# Mutating a minibinder against profilin

The target is profilin from jawed vertebrates (Gnathostomata).

Target sequence: MAGWNAYIDNLMADGTCQDAAIVGYKDSPSVWAAVPGKTFVNITPAEVAVLVGKDRSSFFVNGLTLGGQKCSVIRDSLLQDGEFTMDLRTKSTGGAPTFNITVTMTAKTLVLLMGKEGVHGGMINKKCYEMASHLRRSQY

Starting minibinder: DREIEKKIMKIIIIIMQKLLQLLLKAYRKAEKNGEDSEPIYRAWDALDKAAFKVIEIYHERFDNQ

A model of the two together, with the target as the first chain:
Amino acid sequence: MAGWNAYIDNLMADGTCQDAAIVGYKDSPSVWAAVPGKTFVNITPAEVAVLVGKDRSSFFVNGLTLGGQKCSVIRDSLLQDGEFTMDLRTKSTGGAPTFNITVTMTAKTLVLLMGKEGVHGGMINKKCYEMASHLRRSQY
Amino acid sequence: DREIEKKIMKIIIIIMQKLLQLLLKAYRKAEKNGEDSEPIYRAWDALDKAAFKVIEIYHERFDNQ
């Protein structure tokens, strides 16, 4: 979907984020647009199923993956009406830096955003929430 | 007892998640109303970092895979 890359460009424009994706979660989940060569472009249908699944507690214990990247779930309101956000952080081995992630849900998509090192989760949450609100006003 | 510790840590994580949600809602309300949201943002950021540390300790201690 050629127009979806413009939304990725918008999310990436201020230099605070390192990865972004828009993912269809209905029927046959697929990545509609993502930053090429990064993590979210590799998101699988199984990973989408974990994100949108009815079980909202196991991933706090077990974590989850996004494009194969192991993540801890910090807060989940992804399925909560009026909020629709989920905050995560990448897991690190060997002292590598970790990054904040927000996932948000619209009528047809998930919007995912990963911050650069040192970028606060609140900023990532706000950016992702605002993009999802825009898409919801456009019926997406 | 290790199982009791595991259950207590799970409860703490759930409580922290609920507190994060309350702070997030307060932050959004302050932003929407043009109120001073910076103290709420700072509290949210601090709790987010603390919650991540607690979750990492839980995984290291009890998540043997």
């Amino acid at each position: 979907m050629a127009g979806w890359n413009a939304y990725i460009d918008n999310l990436m424009a201020d230099g605070t984020c390192q990865d972004a994706a828009i993912v269809g979660y209905k029927d046959s989940p697929s990545v509609w647009a993502a930053v090429p060569g990064k993590t979210f472009v590799n998101i699988t249908p199984a990973e989408v199923a974990v994100l949108v699944g009815k079980d909202r507690s196991s991933f706090f214990v077990n974590g989850l993956t996004l494009g194969g990247q192991k993540c801890s779930v910090i807060r989940d309101s992804l399925l909560q009406d009026g909020e629709f956000t989920m905050d995560l952080r990448t897991k690190s081995t060997g002292g590598a830096p970790t990054f904040n992630i927000t996932v948000t849900m619209t009528a047809k998509t998930l919007v995912l955003l990963m911050g650069k090192e040192g970028v606060h989760g609140g900023m990532i949450n706000k950016k992702c929430y605002e993009m999802a609100s825009h898409l919801r006003r456009s019926q997406y | 007892d290790r199982e009791i510790e595991k259950k207590i840590m799970k409860i703490i994580i759930i409580i922290m998640q609920k507190l994060l949600q309350l702070l997030l809602k307060a932050y959004r309300k302050a932003e929407k109303n043009g109120e001073d949201s910076e103290p709420i943002y700072r509290a949210w950021d601090a709790l987010d970092k603390a919650a991540f540390k607690v979750i990492e300790i839980y995984h290291e201690r009890f998540d043997n895979q």

All structures and changes in binding described here are computational predictions, not measurements.

## 1. H59→L

Binder H59, in helix 2, hydrogen bonds to profilin's K91 and V61 backbone. The mutant is a poorer predicted binder and cannot be placed confidently on the target. Leucine's side chain forms no hydrogen bonds, which probably explains the loss.

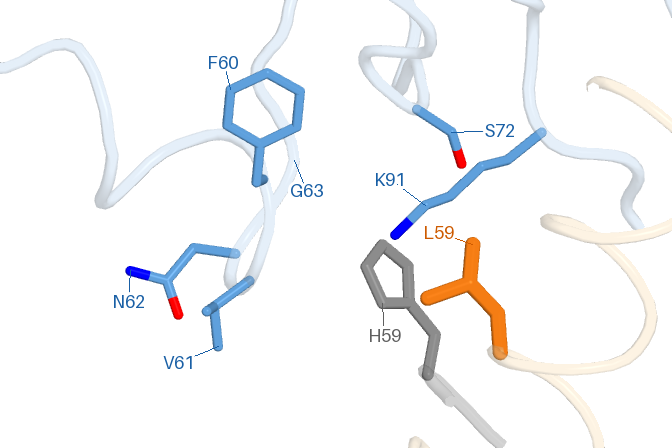
H59→L near target V61 and K91, with the old side chain gray, the new one orange and target residues blue. Dashes in these pictures mark polar contacts in a single prediction; the text goes by what most predictions agree on, which may be fewer bonds.

## 2. F52→K

Binder F52, in helix 2, lies against target I74, R89 and T98. Lysine is computed to be strongly unfavorable, and the binding arrangement becomes uncertain. The mutation likely sacrifices broad nonpolar contact while bringing positive charge close to profilin's R89.

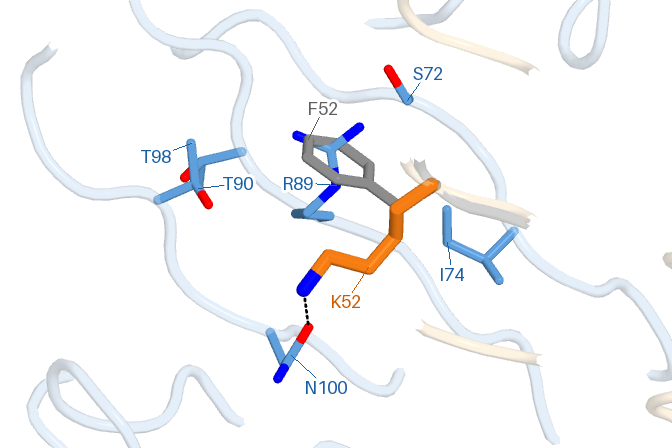
F52→K near target I74, R89 and T98.

## 3. Y58→N

Y58, in binder helix 2, only grazes target V61. Predicted binding is essentially unchanged, and the parent is kept. Asparagine makes no lasting contact, and binder H59 loses its hydrogen bond to the target backbone. The ring appears dispensable in this parent.

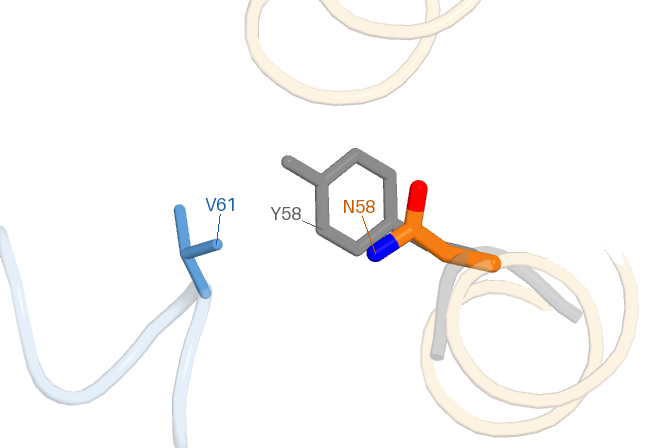
Y58→N near target V61.

## 4. R28→A

From helix 1, binder R28 forms a salt bridge with target E83, hydrogen bonds to N125 and rests against Y129. Alanine gives a much poorer predicted binder, with no reliable placement. A methyl group presumably replaces none of these interactions.

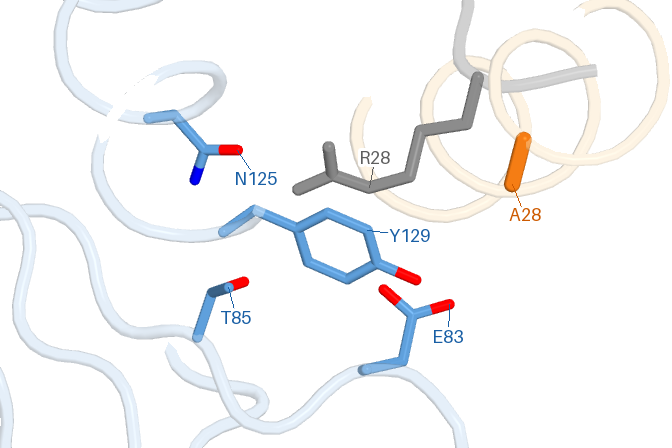
R28→A near target E83, N125 and Y129.

## 5. L24→N + W44→L

Binder L24, in helix 1, touches target R75 and E83, while W44, in helix 2, covers target G122 and N125. The pair is computed to be unfavorable, leaving the complex poorly defined. Both mutations reduce nonpolar surface, but their effects cannot be separated.

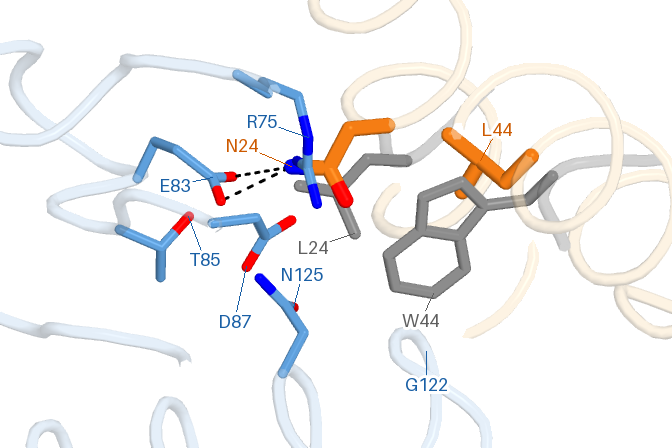
L24→N + W44→L near target R75, E83, G122 and N125.

## 6. H59→Q

Binder H59 again starts with hydrogen bonds to profilin's K91 and V61 backbone. The glutamine mutant is a better predicted binder and becomes the parent. Q59 keeps those bonds and also reaches the backbone of target F60, while binder L20 gains contact with target I74. A flexible amide, able to donate and accept hydrogen bonds, seems well suited to this polar site.

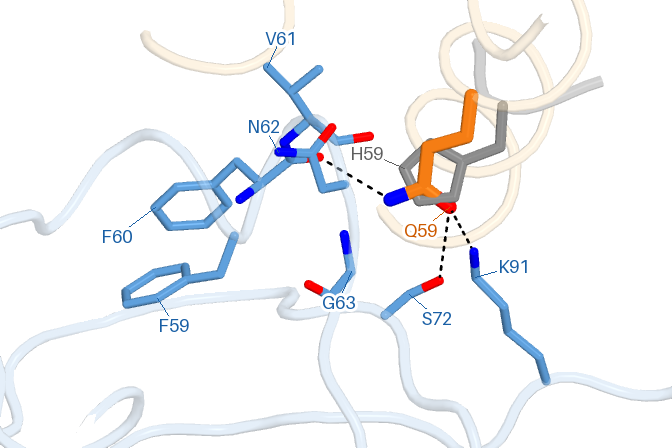
H59→Q near target F60, V61 and K91.

## 7. Q17→M

Binder Q17, in helix 1, leans on target F60. Methionine is computed to be highly unfavorable, and no dependable binding geometry emerges. Although a nonpolar chain might seem a natural partner for phenylalanine, the result suggests that this position needs a polar group.

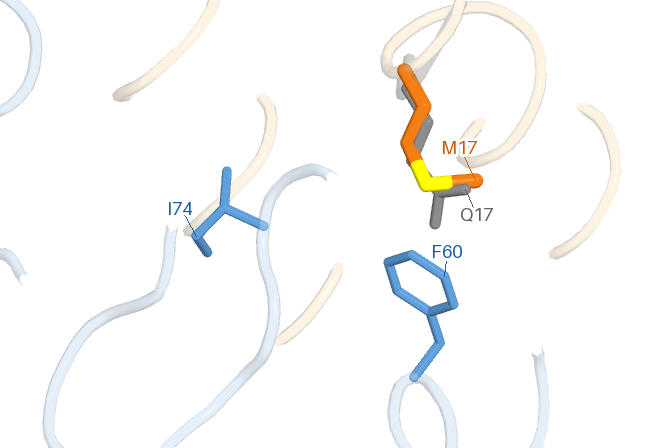
Q17→M near target F60 and I74.

## 8. Q59→K

The parent's Q59 hydrogen bonds to target K91 and the backbone of F60 and V61. Lysine makes a poorer predicted binder. Both K59 and binder E56 now bond to target S72, but the backbone bonds disappear and K59 sits near target K91. Lost bonds and charge repulsion plausibly outweigh the gains.

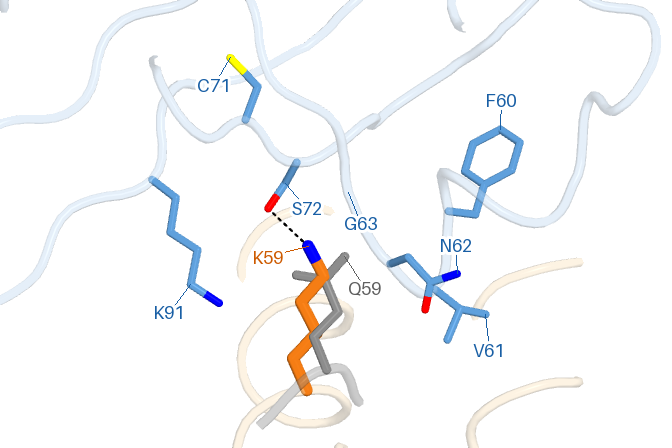
Q59→K near target F60, V61, S72 and K91.

## 9. R28→M

Binder R28 engages target E83, N125 and Y129. The change to methionine is computed to be very unfavorable, and the binder's position is left in doubt. A long side chain without charge or hydrogen-bond donors is apparently not enough.

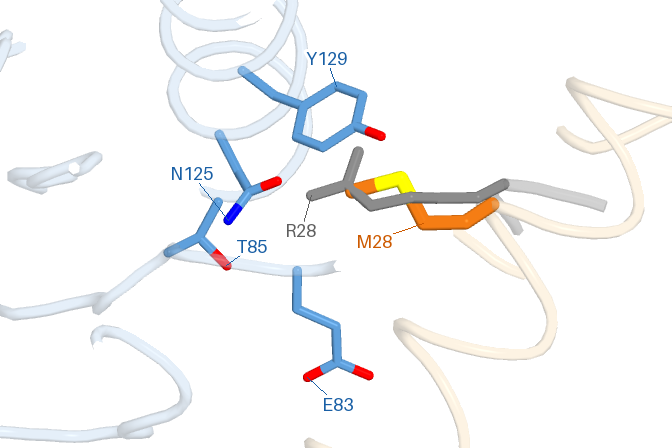
R28→M near target E83, N125 and Y129.

## 10. R28→K

Lysine retains the positive charge with which binder R28 pairs with target E83. This mutant is a far poorer predicted binder, again without a trustworthy placement. The site probably requires arginine's flat guanidinium group, whose reach and spread of donors let it engage target E83 and N125 together.

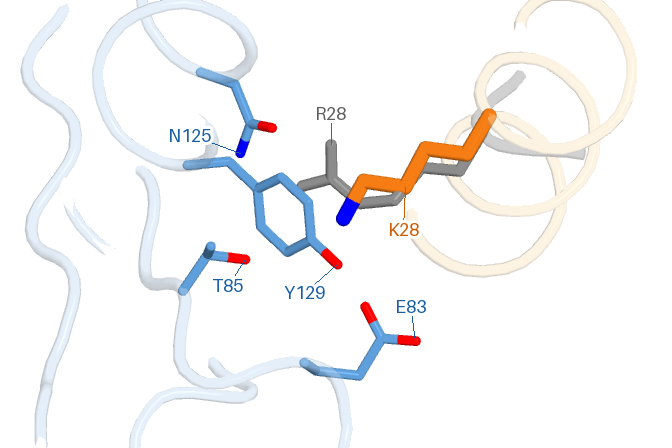
R28→K near target E83, N125 and Y129.

## 11. Q17→D

In the parent, Q17 contacts target F60. Aspartate is computed to be strongly favorable and is carried forward. D17 still touches F60 and adds a hydrogen bond to the backbone of target D76. Binder I13 also meets target F60, although binder Q21 loses its bond to target S77. The short carboxylate seems well placed to accept a backbone hydrogen bond, which methionine could not do comparably, and the neighboring target R75 may welcome its charge.

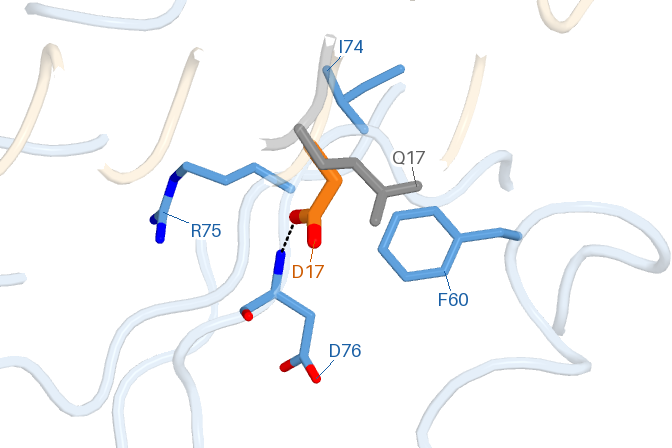
Q17→D near target F60, R75 and D76.

## 12. Y58→F

Binder Y58 now rests against target V61. Removing its hydroxyl gives a poorer predicted binder, so tyrosine stays. Phenylalanine touches the same residue, and the contacts do not explain the difference.

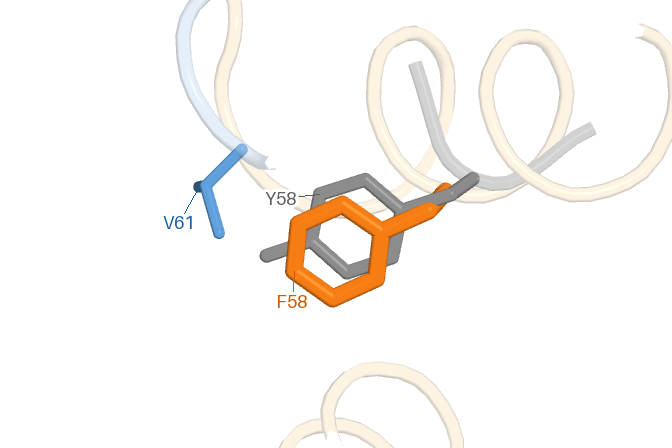
Y58→F near target V61.

## 13. Y41→D

Binder Y41, in helix 2, lies over target G122 and hydrogen bonds to the M123 backbone. Aspartate is computed to be roughly neutral and is not retained. D41 bonds to target H120 instead. Elsewhere, binder Q59 regains a bond to the target's V61 backbone, while binder I55 loses touch with target I74. These gains and losses may cancel.

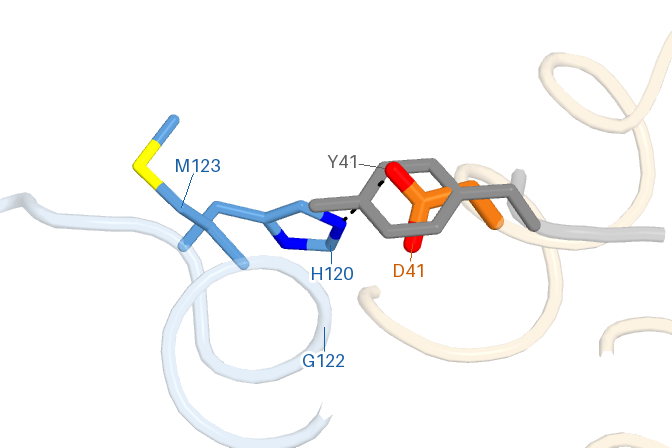
Y41→D near target H120, G122 and M123.

## 14. Y41→L + K49→D

Binder Y41 contacts target G122 and M123, while K49, also in helix 2, only brushes target H120. This double mutant is a better predicted binder and becomes the parent.

L41 keeps the contact with target G122 but not the backbone bond, and D49 forms a salt bridge with target R89. Binder W44 shifts from target N125 toward D87 and G121. Binder D45 loses its bond to target H120, and binder E31 approaches the like-charged target E130. The new salt bridge is a plausible source of the gain, but neither mutation is tested alone.

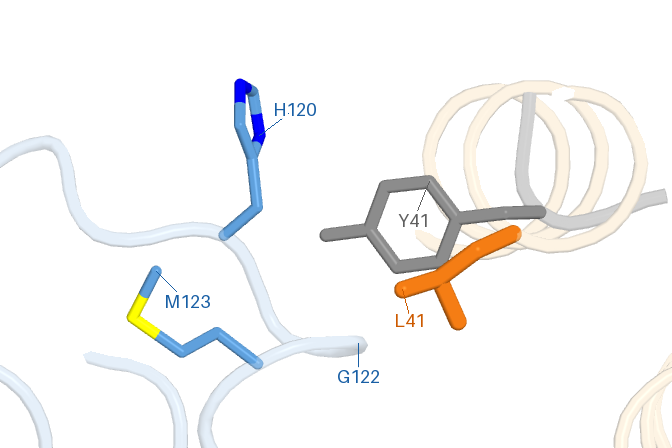
Y41→L near target H120, G122 and M123.

## 15. Y58→F

Y58 still meets target V61 in the new parent. Here phenylalanine leaves predicted binding about level and is not adopted. The ring keeps its contact, while binder L20 loses touch with target I74. The contrast with mutant 12 suggests that the hydroxyl's value depends on the surrounding design.

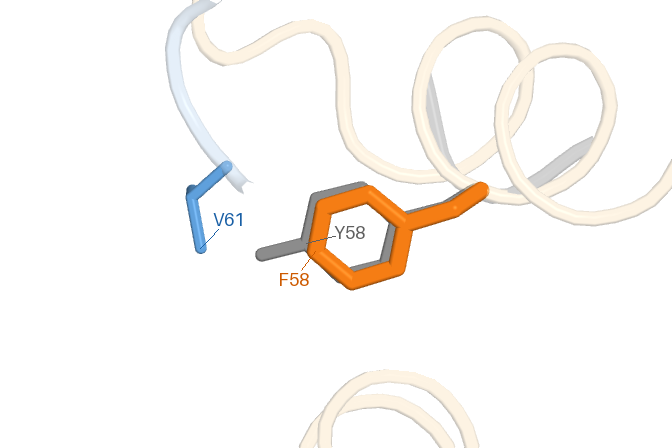
Y58→F near target V61.

## 16. Q59→K

In this parent, Q59 only skims target V61, S72 and K91. Lysine is computed to make little difference, and glutamine remains. K59 makes only glancing contacts, including with target V61 and S72. Unlike in mutant 8, there are no steady hydrogen bonds to lose, which may explain the tolerance.

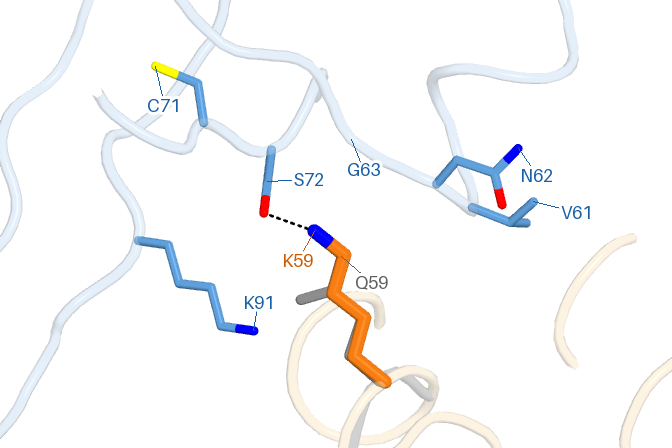
Q59→K near target V61, S72 and K91.

## 17. I14→M + Q21→V

In binder helix 1, I14 has no persistent target contact, whereas Q21 touches target R75 and hydrogen bonds to the D76 backbone. The mutant is a comparable predicted binder, and the parent stands. M14 reaches target F60, while V21 stays against R75 without the hydrogen bond. One change may offset the other, or both may matter little.

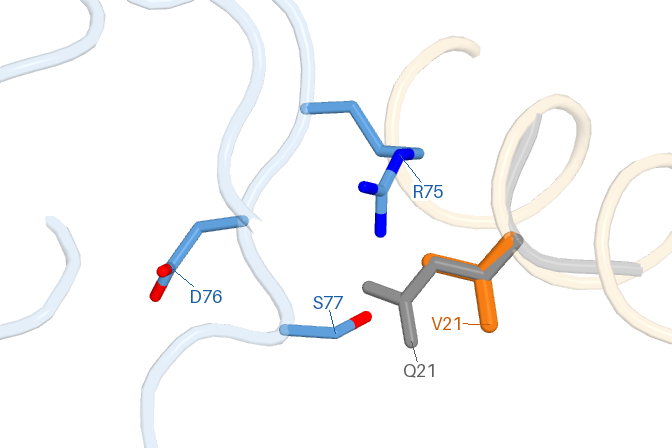
Q21→V near target R75, D76 and S77.

## 18. D17→N + R28→I

Binder D17 contacts target F60, R75 and the D76 backbone, and R28 engages target E83, N125 and Y129. Together, the mutations are computed to be markedly unfavorable and are discarded.

N17 keeps the backbone bond but leaves target F60, and I28 retains only the contact with target Y129. Among other shifts, binder K25 takes over the salt bridge to target E83, and binder L24 parts from target R75. Earlier replacements of R28 make its loss the likelier cause, although N17 may contribute.

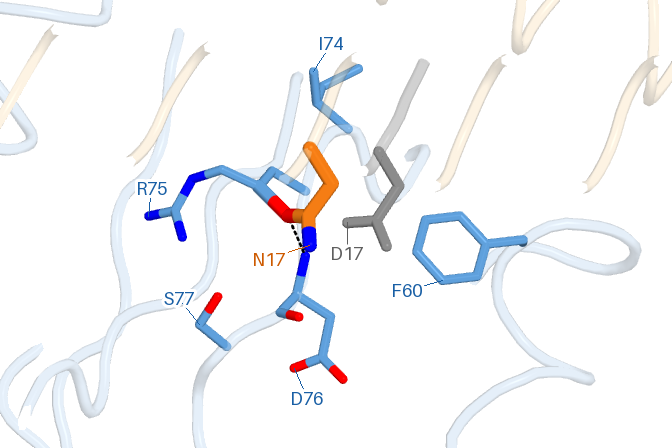
D17→N near target F60, R75 and D76.

## What profilin asks of a binder

The best design is mutant 14, which carries Q17→D + Y41→L + K49→D + H59→Q. It is a far better predicted binder than the starting design, and its interface is modelled with confidence.

Final minibinder: DREIEKKIMKIIIIIMDKLLQLLLKAYRKAEKNGEDSEPILRAWDALDDAAFKVIEIYQERFDNQ

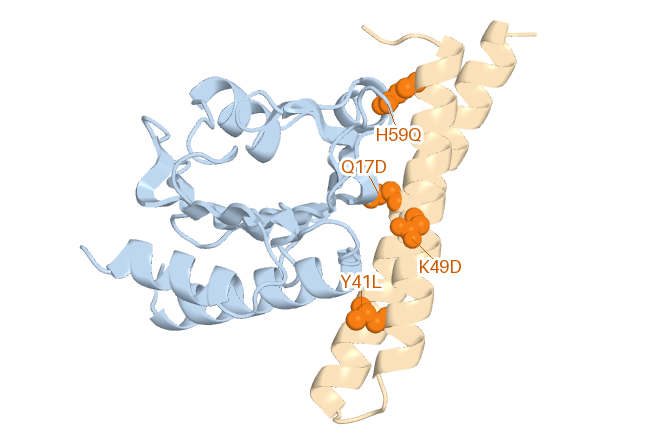
The final complex, with profilin pale blue, the binder pale orange and side chains that differ from the start as orange spheres.

On binder helix 1, the predictions favor arginine at 28, facing target E83, N125 and Y129, where even lysine is no substitute. At 17 they favor aspartate, a short hydrogen-bond acceptor that reaches the target's D76 backbone beside F60 and R75.

On helix 2, they favor keeping the aromatic F52 over target I74, R89 and T98. Binder L24 and W44 also appear worth preserving as nonpolar contacts, though they are tested only together. Likewise, L41 over target G122 and D49 beside target R89 are supported only as a pair. Glutamine is favored at binder position 59, near target V61 and K91, although its contacts fade in later parents. No replacement improves on binder Y58.

The predictions argue against replacing binder R28, against methionine at 17 or leucine at 59, and against lysine at 52, beside profilin's positive R89. Lysine at 59 and phenylalanine at 58 are neutral at best, and their cost depends on the parent.